Engineer: The target is aminoglycoside 6-adenylyltransferase, possibly a single domain of it.
Target sequence: MNKTELLLQRLDEIGQSLKDSKQALALLALGSCGTERERLDQYSDLDFFVIVKDGYKQTYIQDLTWLSKLEPIAFHYQNTVDGHKVLFEDDVFCEFAVFEAHELVNIPFAEGKIIWKEVGFDETICQPQRLPSKENRDREWLLGEISCNLYLGLGRYQRGEKLAAYDFIQNRSVKLWTELISLETTSKSNFIDVFNTNRRFEEGYPKEAKQLPHFLQGYERISESAQALLEYLDKHYSLNPFIKEKIRNLL
Starting binder sequence: MSDFGFDDDQLEVAFAFFREFFGDDYDADDDDELYEVFLDLMRGAARGTLEDSRIRIPFFQLKHYFN

Backbone model:
Amino acid sequence: MNKTELLLQRLDEIGQSLKDSKQALALLALGSCGTERERLDQYSDLDFFVIVKDGYKQTYIQDLTWLSKLEPIAFHYQNTVDGHKVLFEDDVFCEFAVFEAHELVNIPFAEGKIIWKEVGFDETICQPQRLPSKENRDREWLLGEISCNLYLGLGRYQRGEKLAAYDFIQNRSVKLWTELISLETTSKSNFIDVFNTNRRFEEGYPKEAKQLPHFLQGYERISESAQALLEYLDKHYSLNPFIKEKIRNLL
Amino acid sequence: MSDFGFDDDQLEVAFAFFREFFGDDYDADDDDELYEVFLDLMRGAARGTLEDSRIRIPFFQLKHYFN
Repeated sequence: MNKTELLLQRLDEIGQSLKDSKQALALLALGSCGTERERLDQYSDLDFFVIVKDGYKQTYIQDLTWLSKLEPIAFHYQNTVDGHKVLFEDDVFCEFAVFEAHELVNIPFAEGKIIWKEVGFDETICQPQRLPSKENRDREWLLGEISCNLYLGLGRYQRGEKLAAYDFIQNRSVKLWTELISLETTSKSNFIDVFNTNRRFEEGYPKEAKQLPHFLQGYERISESAQALLEYLDKHYSLNPFIKEKIRNLL
Repeated sequence: MSDFGFDDDQLEVAFAFFREFFGDDYDADDDDELYEVFLDLMRGAARGTLEDSRIRIPFFQLKHYFN
């Protein structure tokens, strides 16, 4: 059985265990095991909500037998007041939360896939009032933000704040650059993530991805990484000449 | 990126949901003040210490929706 089949089988087993426990009402899978099954692969984990009868939340949080009877738990800890992160001994990883039905009133959305529910459970709780959306950024906005992050990041670098500079230059600026590429280039991948343009970037933009080693040279080469990104932008776009010169003066 | 792992675009989307569904529940004079309340609530949700499940549930959903 491959890992994706194991993940889905475990999710169904959890659903059956919850049904047998009598006090659960529904199992709602999120993420790649929910409505985004096209993204499911051997590196995926299980993210889910357990909906339980009022008064029974702590029963499922304080005793994980409903999970451990399916497969021994190698590691777990309660990471929130609502639930745990769990690694099963067979390498299935999950994060879950337990909620009582009354807690779900007036929730903005509950996008997920019902794996199991009690007869009569209100399915509309899993239909969003609206989906999250991201406003489109245009080329000029993205170039401006990258330019400002390079400028501010290099200022921090000159002050000796190398970790903060790393964040501005090799994290924030590069993510904005992947967004700029995604705006102006047709992806070669079927898996487009509007909120995380860095996800599967190498698959979608293999030509552009060849630049990444130049922009991501590591902690010891922060200014060199900024220079590489600035040179790329200067070559392919018309940058404001004043901020370009200010960035260069900080290199 | 925030203390709890949302980038600027994700924060904007999350704040839009917070303001729409919960903004009237908080005594803030303008959107800037409400945004600071929002950030404090999200930090609490991320650390698992926030008492209000009406905020914790959307935070958990958004965290997984953005990933």
Every structure and binding effect discussed here is computed, not measured, however plausible it looks. The first design carries two mutations on the binder's helix 3, R54→S and P58→Y. How does it compare with the start?

Analyst: It outperforms the start in silico, so both mutations carry forward. Position 54 makes no firm contact before or after: R54 sits near the target's I107, S54 near E103 and N106. At 58, P58 packs against I107, while Y58 packs against P108 instead. An aromatic ring suits a proline surface, which may be why the pair helps, though the two mutations aren't separated.

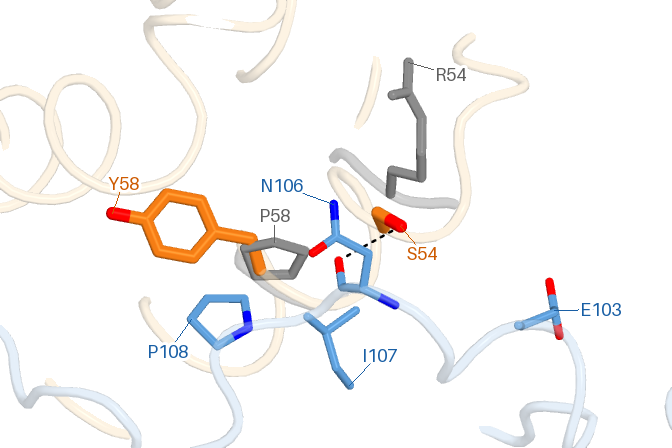
The R54→S and P58→Y mutations, with the old side chains in gray, the new ones in orange and target residues E103, N106, I107 and P108 in blue. These views use one predicted model apiece and draw its polar contacts as dashes; a bond that most other predictions lack is treated as absent in the text.

Engineer: Next come F21→Y on helix 1 and I57→A on helix 3. What do the predictions say?

Analyst: The pair is predicted to be helpful and becomes part of the running best. F21 packs on the target's I107 and P108; Y21 keeps P108 and adds packing and a hydrogen bond to Q129. I57 touches F49, F99, E103 and I107, whereas the smaller A57 keeps only F99. Nearby, S54 gains a hydrogen bond to the backbone of E103. The polar contact from Y21 plausibly offsets the packing lost at 57, but that is an inference about a joint result.

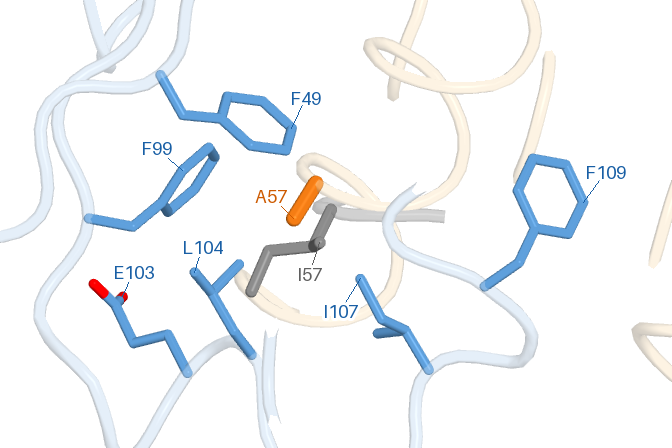
The I57→A mutation beside target residues F49, F99, E103, L104, I107 and F109.

Engineer: Now two helix 1 mutations, E12→A and F17→L. What happens to the ranking?

Analyst: It hardly moves. The pair looks harmless, and the running best stays as it is. E12 forms a salt bridge with the target's R137, and A12 has no steady partner. F17 packs across P108, F109, R130, L131 and P132; L17 holds on to P108, R130 and P132. Leucine is still nonpolar, so it probably preserves enough of that packing.

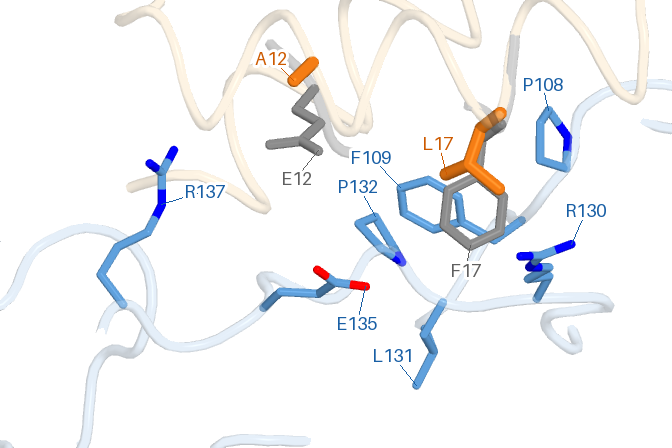
The E12→A and F17→L mutations near target residues P108, F109, R130, L131, P132, E135 and R137.

Engineer: This design returns position 21 to phenylalanine, Y21→F, and puts a positive charge on helix 3 with F60→R. Does it hold up?

Analyst: No, it ranks far lower and is dropped. In the running best, F60 lies among the target's L30, F49, E95, F96 and A97, and Y21 contacts P108 and Q129. With the mutations, the model offers no trustworthy placement for either side chain. A charged arginine is a poor match for a largely nonpolar pocket, which may be the main problem, although the design doesn't isolate it.

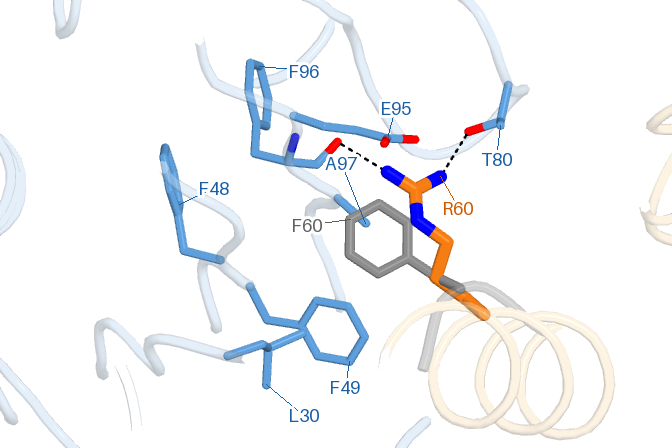
The F60→R mutation, with target residues L30, F48, F49, T80, E95, F96 and A97.

Engineer: Position 60 again, now F60→P, together with A57→Q. Both are on helix 3. What is the result?

Analyst: The design is expected to hurt binding badly, so the running best stands. A57 packs on the target's F99 and F60 fills the pocket around F49, but the predicted complex no longer places either replacement reliably. Proline tends to disrupt helices, so F60→P is a likely contributor; the share due to Q57 is unknown.

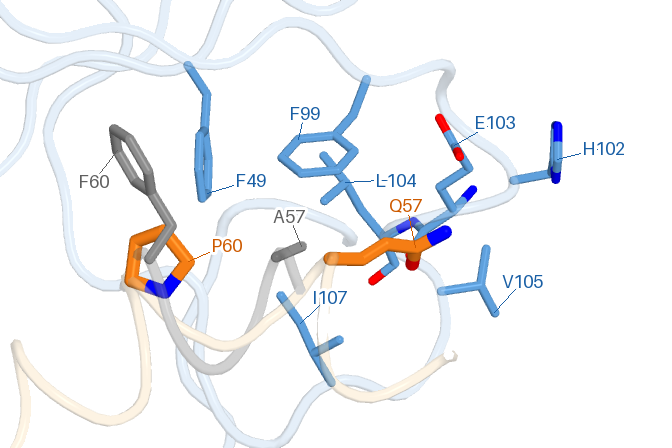
The A57→Q and F60→P mutations, with the variant laid onto the earlier design's pose, near target residues F49, F99, H102, E103, L104, V105 and I107.

Engineer: What about Y21→R on helix 1 with F66→Y near the end of helix 3?

Analyst: This one underperforms in silico and isn't kept. Y21's contacts with the target's P108 and Q129 give way to R21 packing on N106 and hydrogen-bonding to it. Y66 keeps F66's contacts: packing on F195 and a backbone hydrogen bond to N196. The visible change is therefore at 21, where arginine gives up the aromatic packing on P108, a plausible reason for the drop.

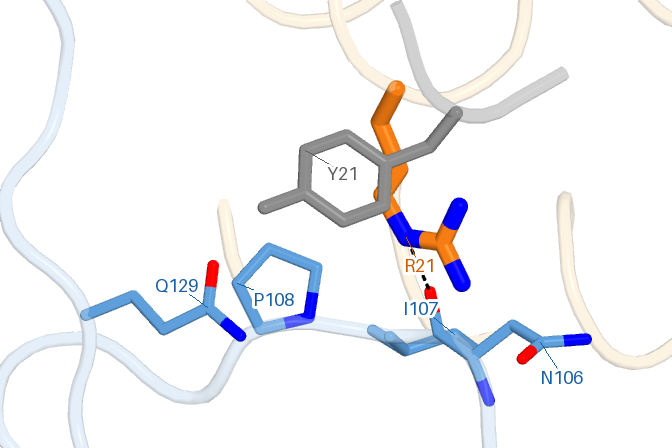
The Y21→R mutation beside target residues N106, I107, P108 and Q129.

Engineer: The next pair is Q10→V on helix 1 and S53→R on helix 3. Where does it land?

Analyst: Far below the running best, which remains unchanged. Q10 packs on the target's F195, and S53 both packs on E103 and hydrogen-bonds to it. Neither new side chain gets a dependable position. R53 could in principle pair with acidic E103, so charge alone doesn't explain the result; arginine's greater bulk might, but that is uncertain.

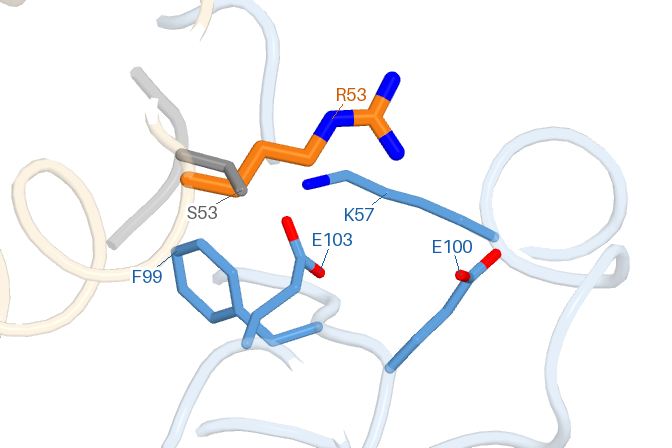
The S53→R mutation near target residues K57, F99, E100 and E103.

Engineer: Two more helix 3 mutations: S54→N and K63→L. Helpful or harmful?

Analyst: Harmful, by the predictions, and neither is carried forward. S54 hydrogen-bonds to the backbone of the target's E103, whereas N54 only packs there. K63 forms a salt bridge with E95, and L63 finds no steady contact. Q61 also loses hydrogen bonds to the backbones of F109 and E111. Leucine cannot replace lysine's charge, a likely part of the cost.

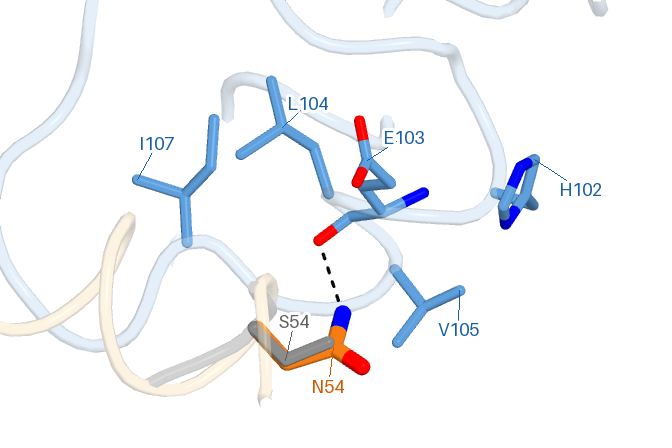
The S54→N mutation beside target residues H102, E103, L104, V105 and I107.

Engineer: Three mutations this time: G48→I in a loop, plus A57→M and Q61→K on helix 3. What is the prediction?

Analyst: It ranks far lower, leaving the running best in place. G48 only comes near the target's V81. A57 packs on F99, while Q61 packs on F49, F109 and A110 and hydrogen-bonds to nearby backbone. All three replacements lack a credible placement. K61 would bring a charge to a mostly nonpolar spot, which may contribute, but the blame can't be divided.

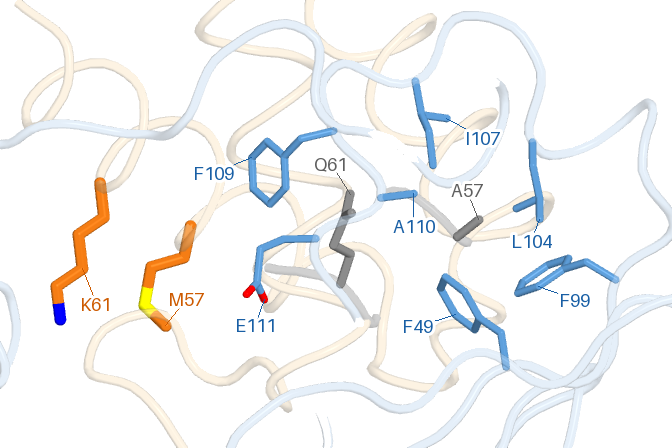
The A57→M and Q61→K mutations, with the variant laid onto the earlier design's pose, near target residues F49, F99, L104, I107, F109, A110 and E111.

Engineer: On helix 1, consider A16→D with F22→W. How does this design do?

Analyst: It ranks higher, and both mutations join the running best. A16 has no steady contact, but D16 forms a salt bridge with the target's R130. F22 packs on P108; W22 covers both I107 and P108. An added opposite-charge pair and a larger aromatic surface both fit the predicted gain, without showing which matters more.

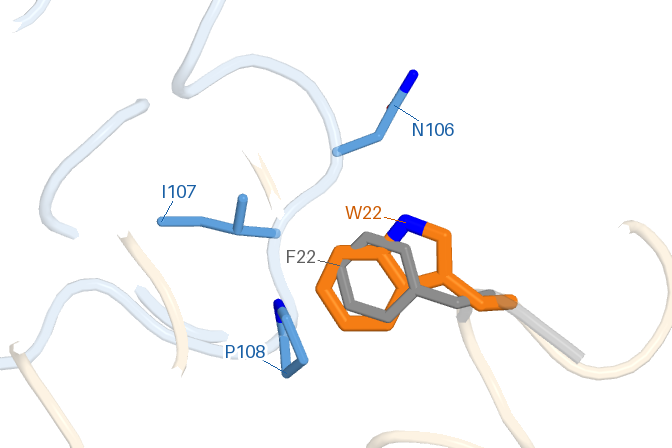
The F22→W mutation, with target residues N106, I107 and P108.

Engineer: Next, D9→Q on helix 1 and S53→F on helix 3. Is the pair expected to help?

Analyst: It is expected to hurt, so the running best keeps D9 and S53. D9 makes salt bridges with the target's K134 and R137. Q9 still reaches K134, R137 and E135, but through packing and hydrogen bonds. F53 packs on H102 and E103 without S53's hydrogen bond to E103. Losing the negative charge beside two basic residues is a reasonable explanation, though F53 may share the cost.

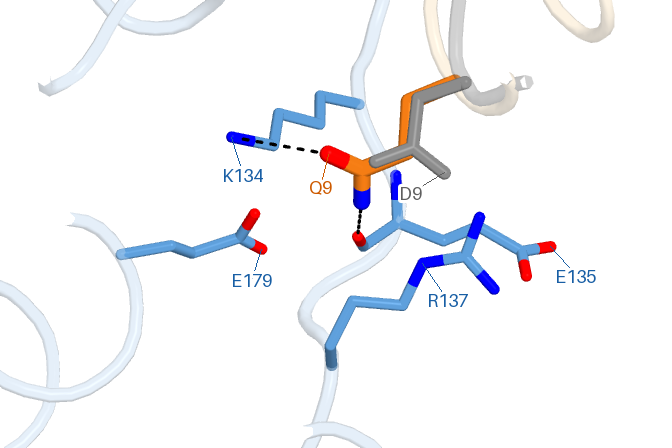
The D9→Q mutation near target residues K134, E135, R137 and E179.

Engineer: Now three changes along helix 3: R56→Y, Q61→W and F66→S. What comes out?

Analyst: A much lower ranking, and none is adopted. R56 forms a salt bridge with the target's D82, Q61 contacts F109 and A110, and F66 packs on F195. The model can't settle any of the three new side chains. Tyrosine loses the charge at 56 and serine most of the nonpolar surface at 66; either could matter, as could W61's bulk.

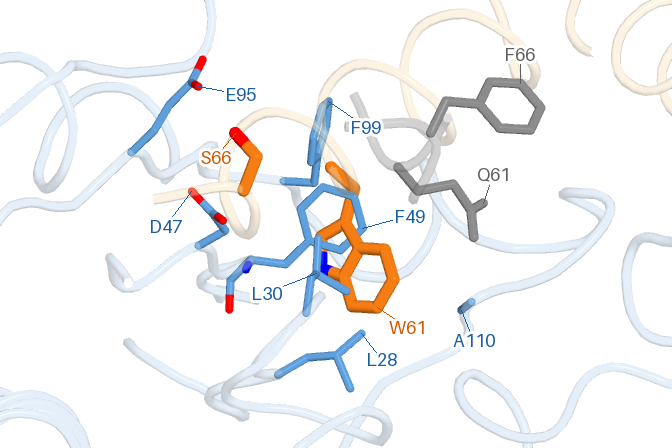
The Q61→W and F66→S mutations, with the variant laid onto the earlier design's pose, near target residues L28, L30, D47, F49, E95, F99 and A110.

Engineer: Y21→F returns, this time with F66→M. Does the ranking change?

Analyst: Barely; the design is predicted to be harmless, but it doesn't replace the running best. Y21 touches the target's N106, I107 and P108 and hydrogen-bonds to the backbone of P108. F21 keeps only the P108 packing. M66 retains both the F195 packing and the backbone hydrogen bond to N196. Methionine is nonpolar too, which may be why it is tolerated.

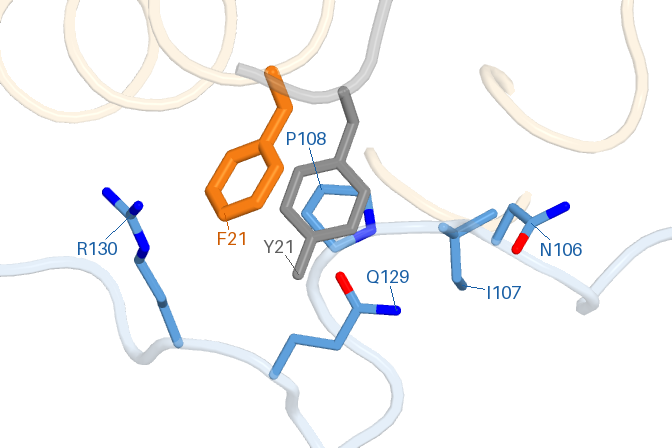
The Y21→F mutation beside target residues N106, I107, P108, Q129 and R130.

Engineer: What do E12→G, F60→Y and F66→Q do together?

Analyst: They underperform in silico, so the running best doesn't change. G12 loses the salt bridge to the target's R137. Y60 still packs on F49 and A97, and adds a hydrogen bond to D82. Q66 gives up F195 and makes a backbone hydrogen bond to R199. The whole pose also shifts, and D9 loses its contacts with K134. With so much moving at once, no single cause stands out.

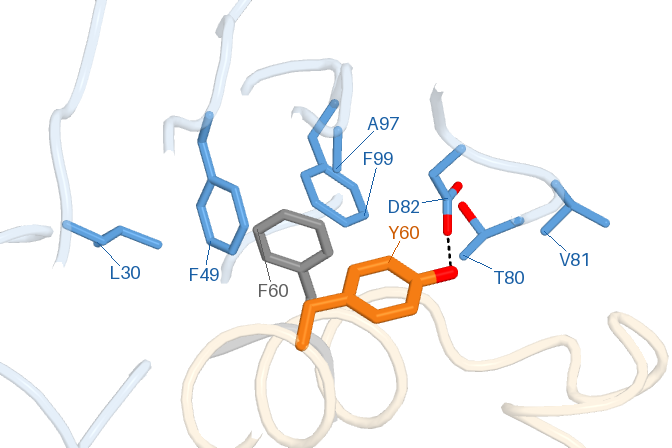
The F60→Y mutation, with target residues L30, F49, T80, V81, D82, A97 and F99.

Engineer: The next design has D7→N in the loop before helix 1 and Y58→I on helix 3. Where does it rank?

Analyst: Much lower than the running best, so D7 and Y58 stay. D7 forms a salt bridge with the target's K175, and Y58 packs on P108 and F109. Neither replacement is placed with confidence. Asparagine lacks aspartate's charge and isoleucine lacks an aromatic ring; both losses are plausible factors, and the design doesn't separate them.

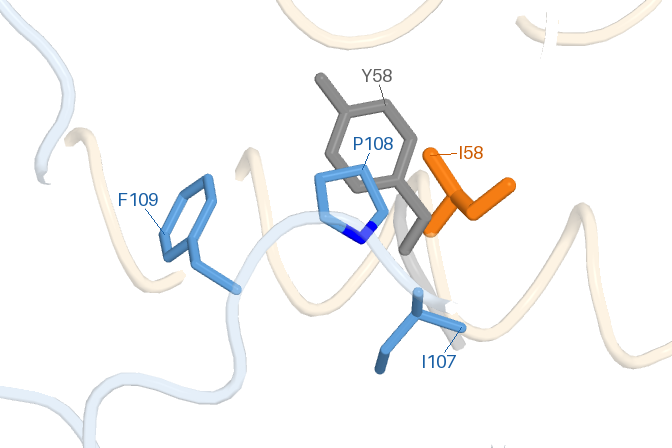
The Y58→I mutation, with the variant laid onto the earlier design's pose, near target residues I107, P108 and F109.

Engineer: Three mutations again: D25→E on helix 1, with F60→L and Q61→F on helix 3. What do they do?

Analyst: Together they are predicted to be helpful, and all three enter the running best. Residue 25 has no steady target contact in either form. L60 narrows F60's packing to the target's F49 and F99. F61 trades Q61's backbone hydrogen bonds for packing on L28, L30, F49, I107 and A110. A nonpolar aromatic suits that greasy cluster, and this probably outweighs losses such as E12's salt bridge to R137.

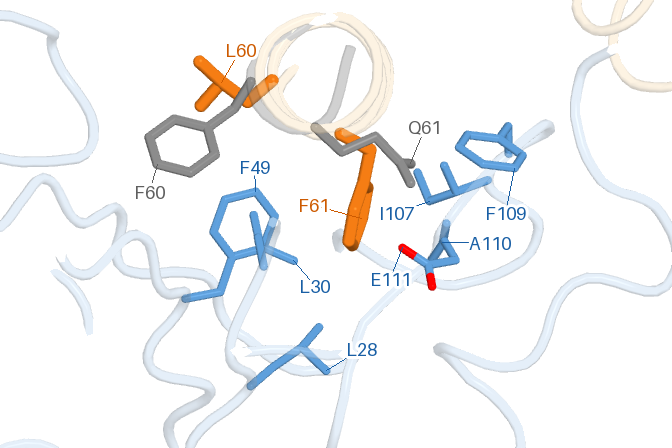
The F60→L and Q61→F mutations near target residues L28, L30, F49, I107, F109, A110 and E111.

Engineer: Now E20→M on helix 1, with L62→V and Y65→F on helix 3. How does this trio compare?

Analyst: It ranks far lower and is set aside. E20 forms a salt bridge with the target's R130, and M20 can only pack on it. V62 keeps L62's contact with F109. F65 still packs on F109 and P132, losing E111 but gaining F195. The missing charge at 20 is the clearest loss, though it may not account for the whole drop.

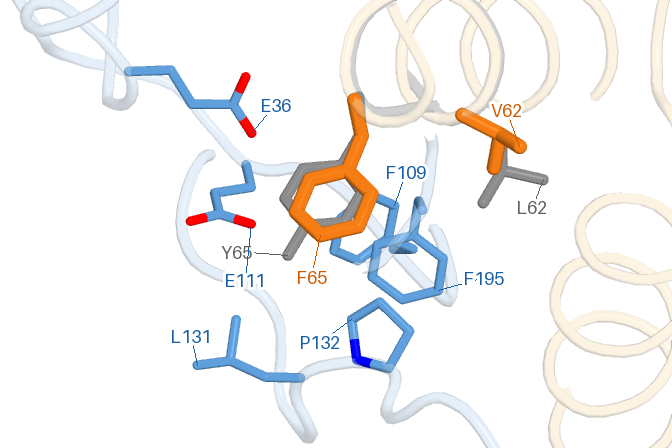
The L62→V and Y65→F mutations beside target residues E36, F109, E111, L131, P132 and F195.

Engineer: And L60→I on helix 3 with N67→G at the chain's end?

Analyst: That is predicted to be strongly harmful, so L60 and N67 remain. I60 keeps the target's F49 and F99 and adds D82 and A97, so its own contacts don't explain the fall. G67 loses N67's backbone hydrogen bond to R199, and Y58 no longer packs on I107. Glycine's flexibility might loosen the chain end, but that is only a guess.

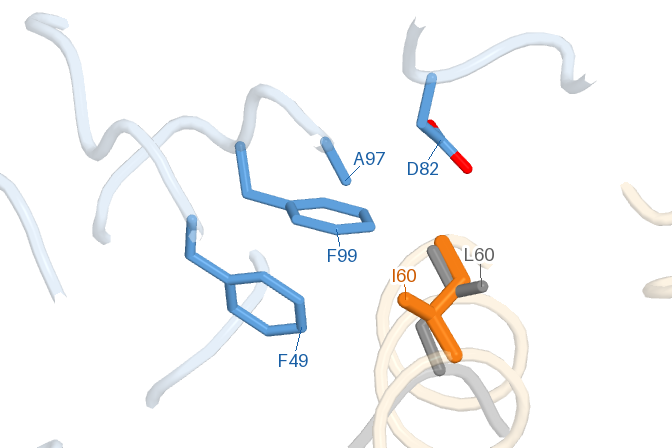
The L60→I mutation near target residues F49, D82, A97 and F99.

Engineer: Which design finishes on top, and what does this target want from a binder?

Analyst: The overall best is the one that added D25→E, F60→L and Q61→F to the earlier gains. It ranks far above the start, with a confidently predicted interface.
Final binder sequence: MSDFGFDDDQLEVAFDFFREYWGDEYDADDDDELYEVFLDLMRGAARGTLEDSSIRAYFLFLKHYFN

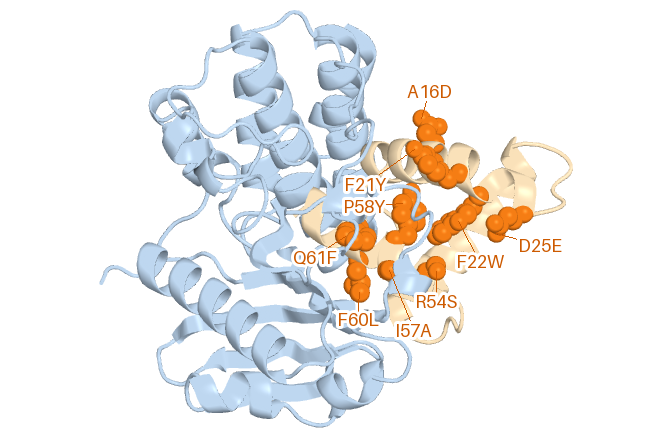
The whole final complex, with the target in pale blue, the binder in pale orange and the side chains that differ from the start as orange spheres.

The predictions favor a nonpolar center on helix 3, facing the target's F49, F99, I107 and F109. Position 61 does best with phenylalanine; lysine and tryptophan each appear in designs that fall badly. Position 60 takes phenylalanine or leucine, while arginine and proline look risky and isoleucine is unproven. Small A57 and aromatic Y58 also belong to the best design.

Helix 1 should lay aromatic surface on P108. W22 fits, and position 21 seems to accept tyrosine or phenylalanine better than arginine. At 66, a nonpolar side chain facing F195 is the safer choice.

Around this center, charges should oppose the target's: acids at 7, 9 and 20 toward K175, K134, R137 and R130, and bases at 56 and 63 toward D82 and E95. Designs that remove any of these charges all rank lower, though always alongside other mutations. E12 looks more dispensable, since the best design lacks its salt bridge. D16 arrived with a gain, but its salt bridge is absent from the final interface. Small S53 and S54 suit the area around E103, where bulkier replacements appear only in lower-ranked designs.

What to avoid, then, is charge in the nonpolar center, proline within helix 3, and the loss of well-paired charges at the rim.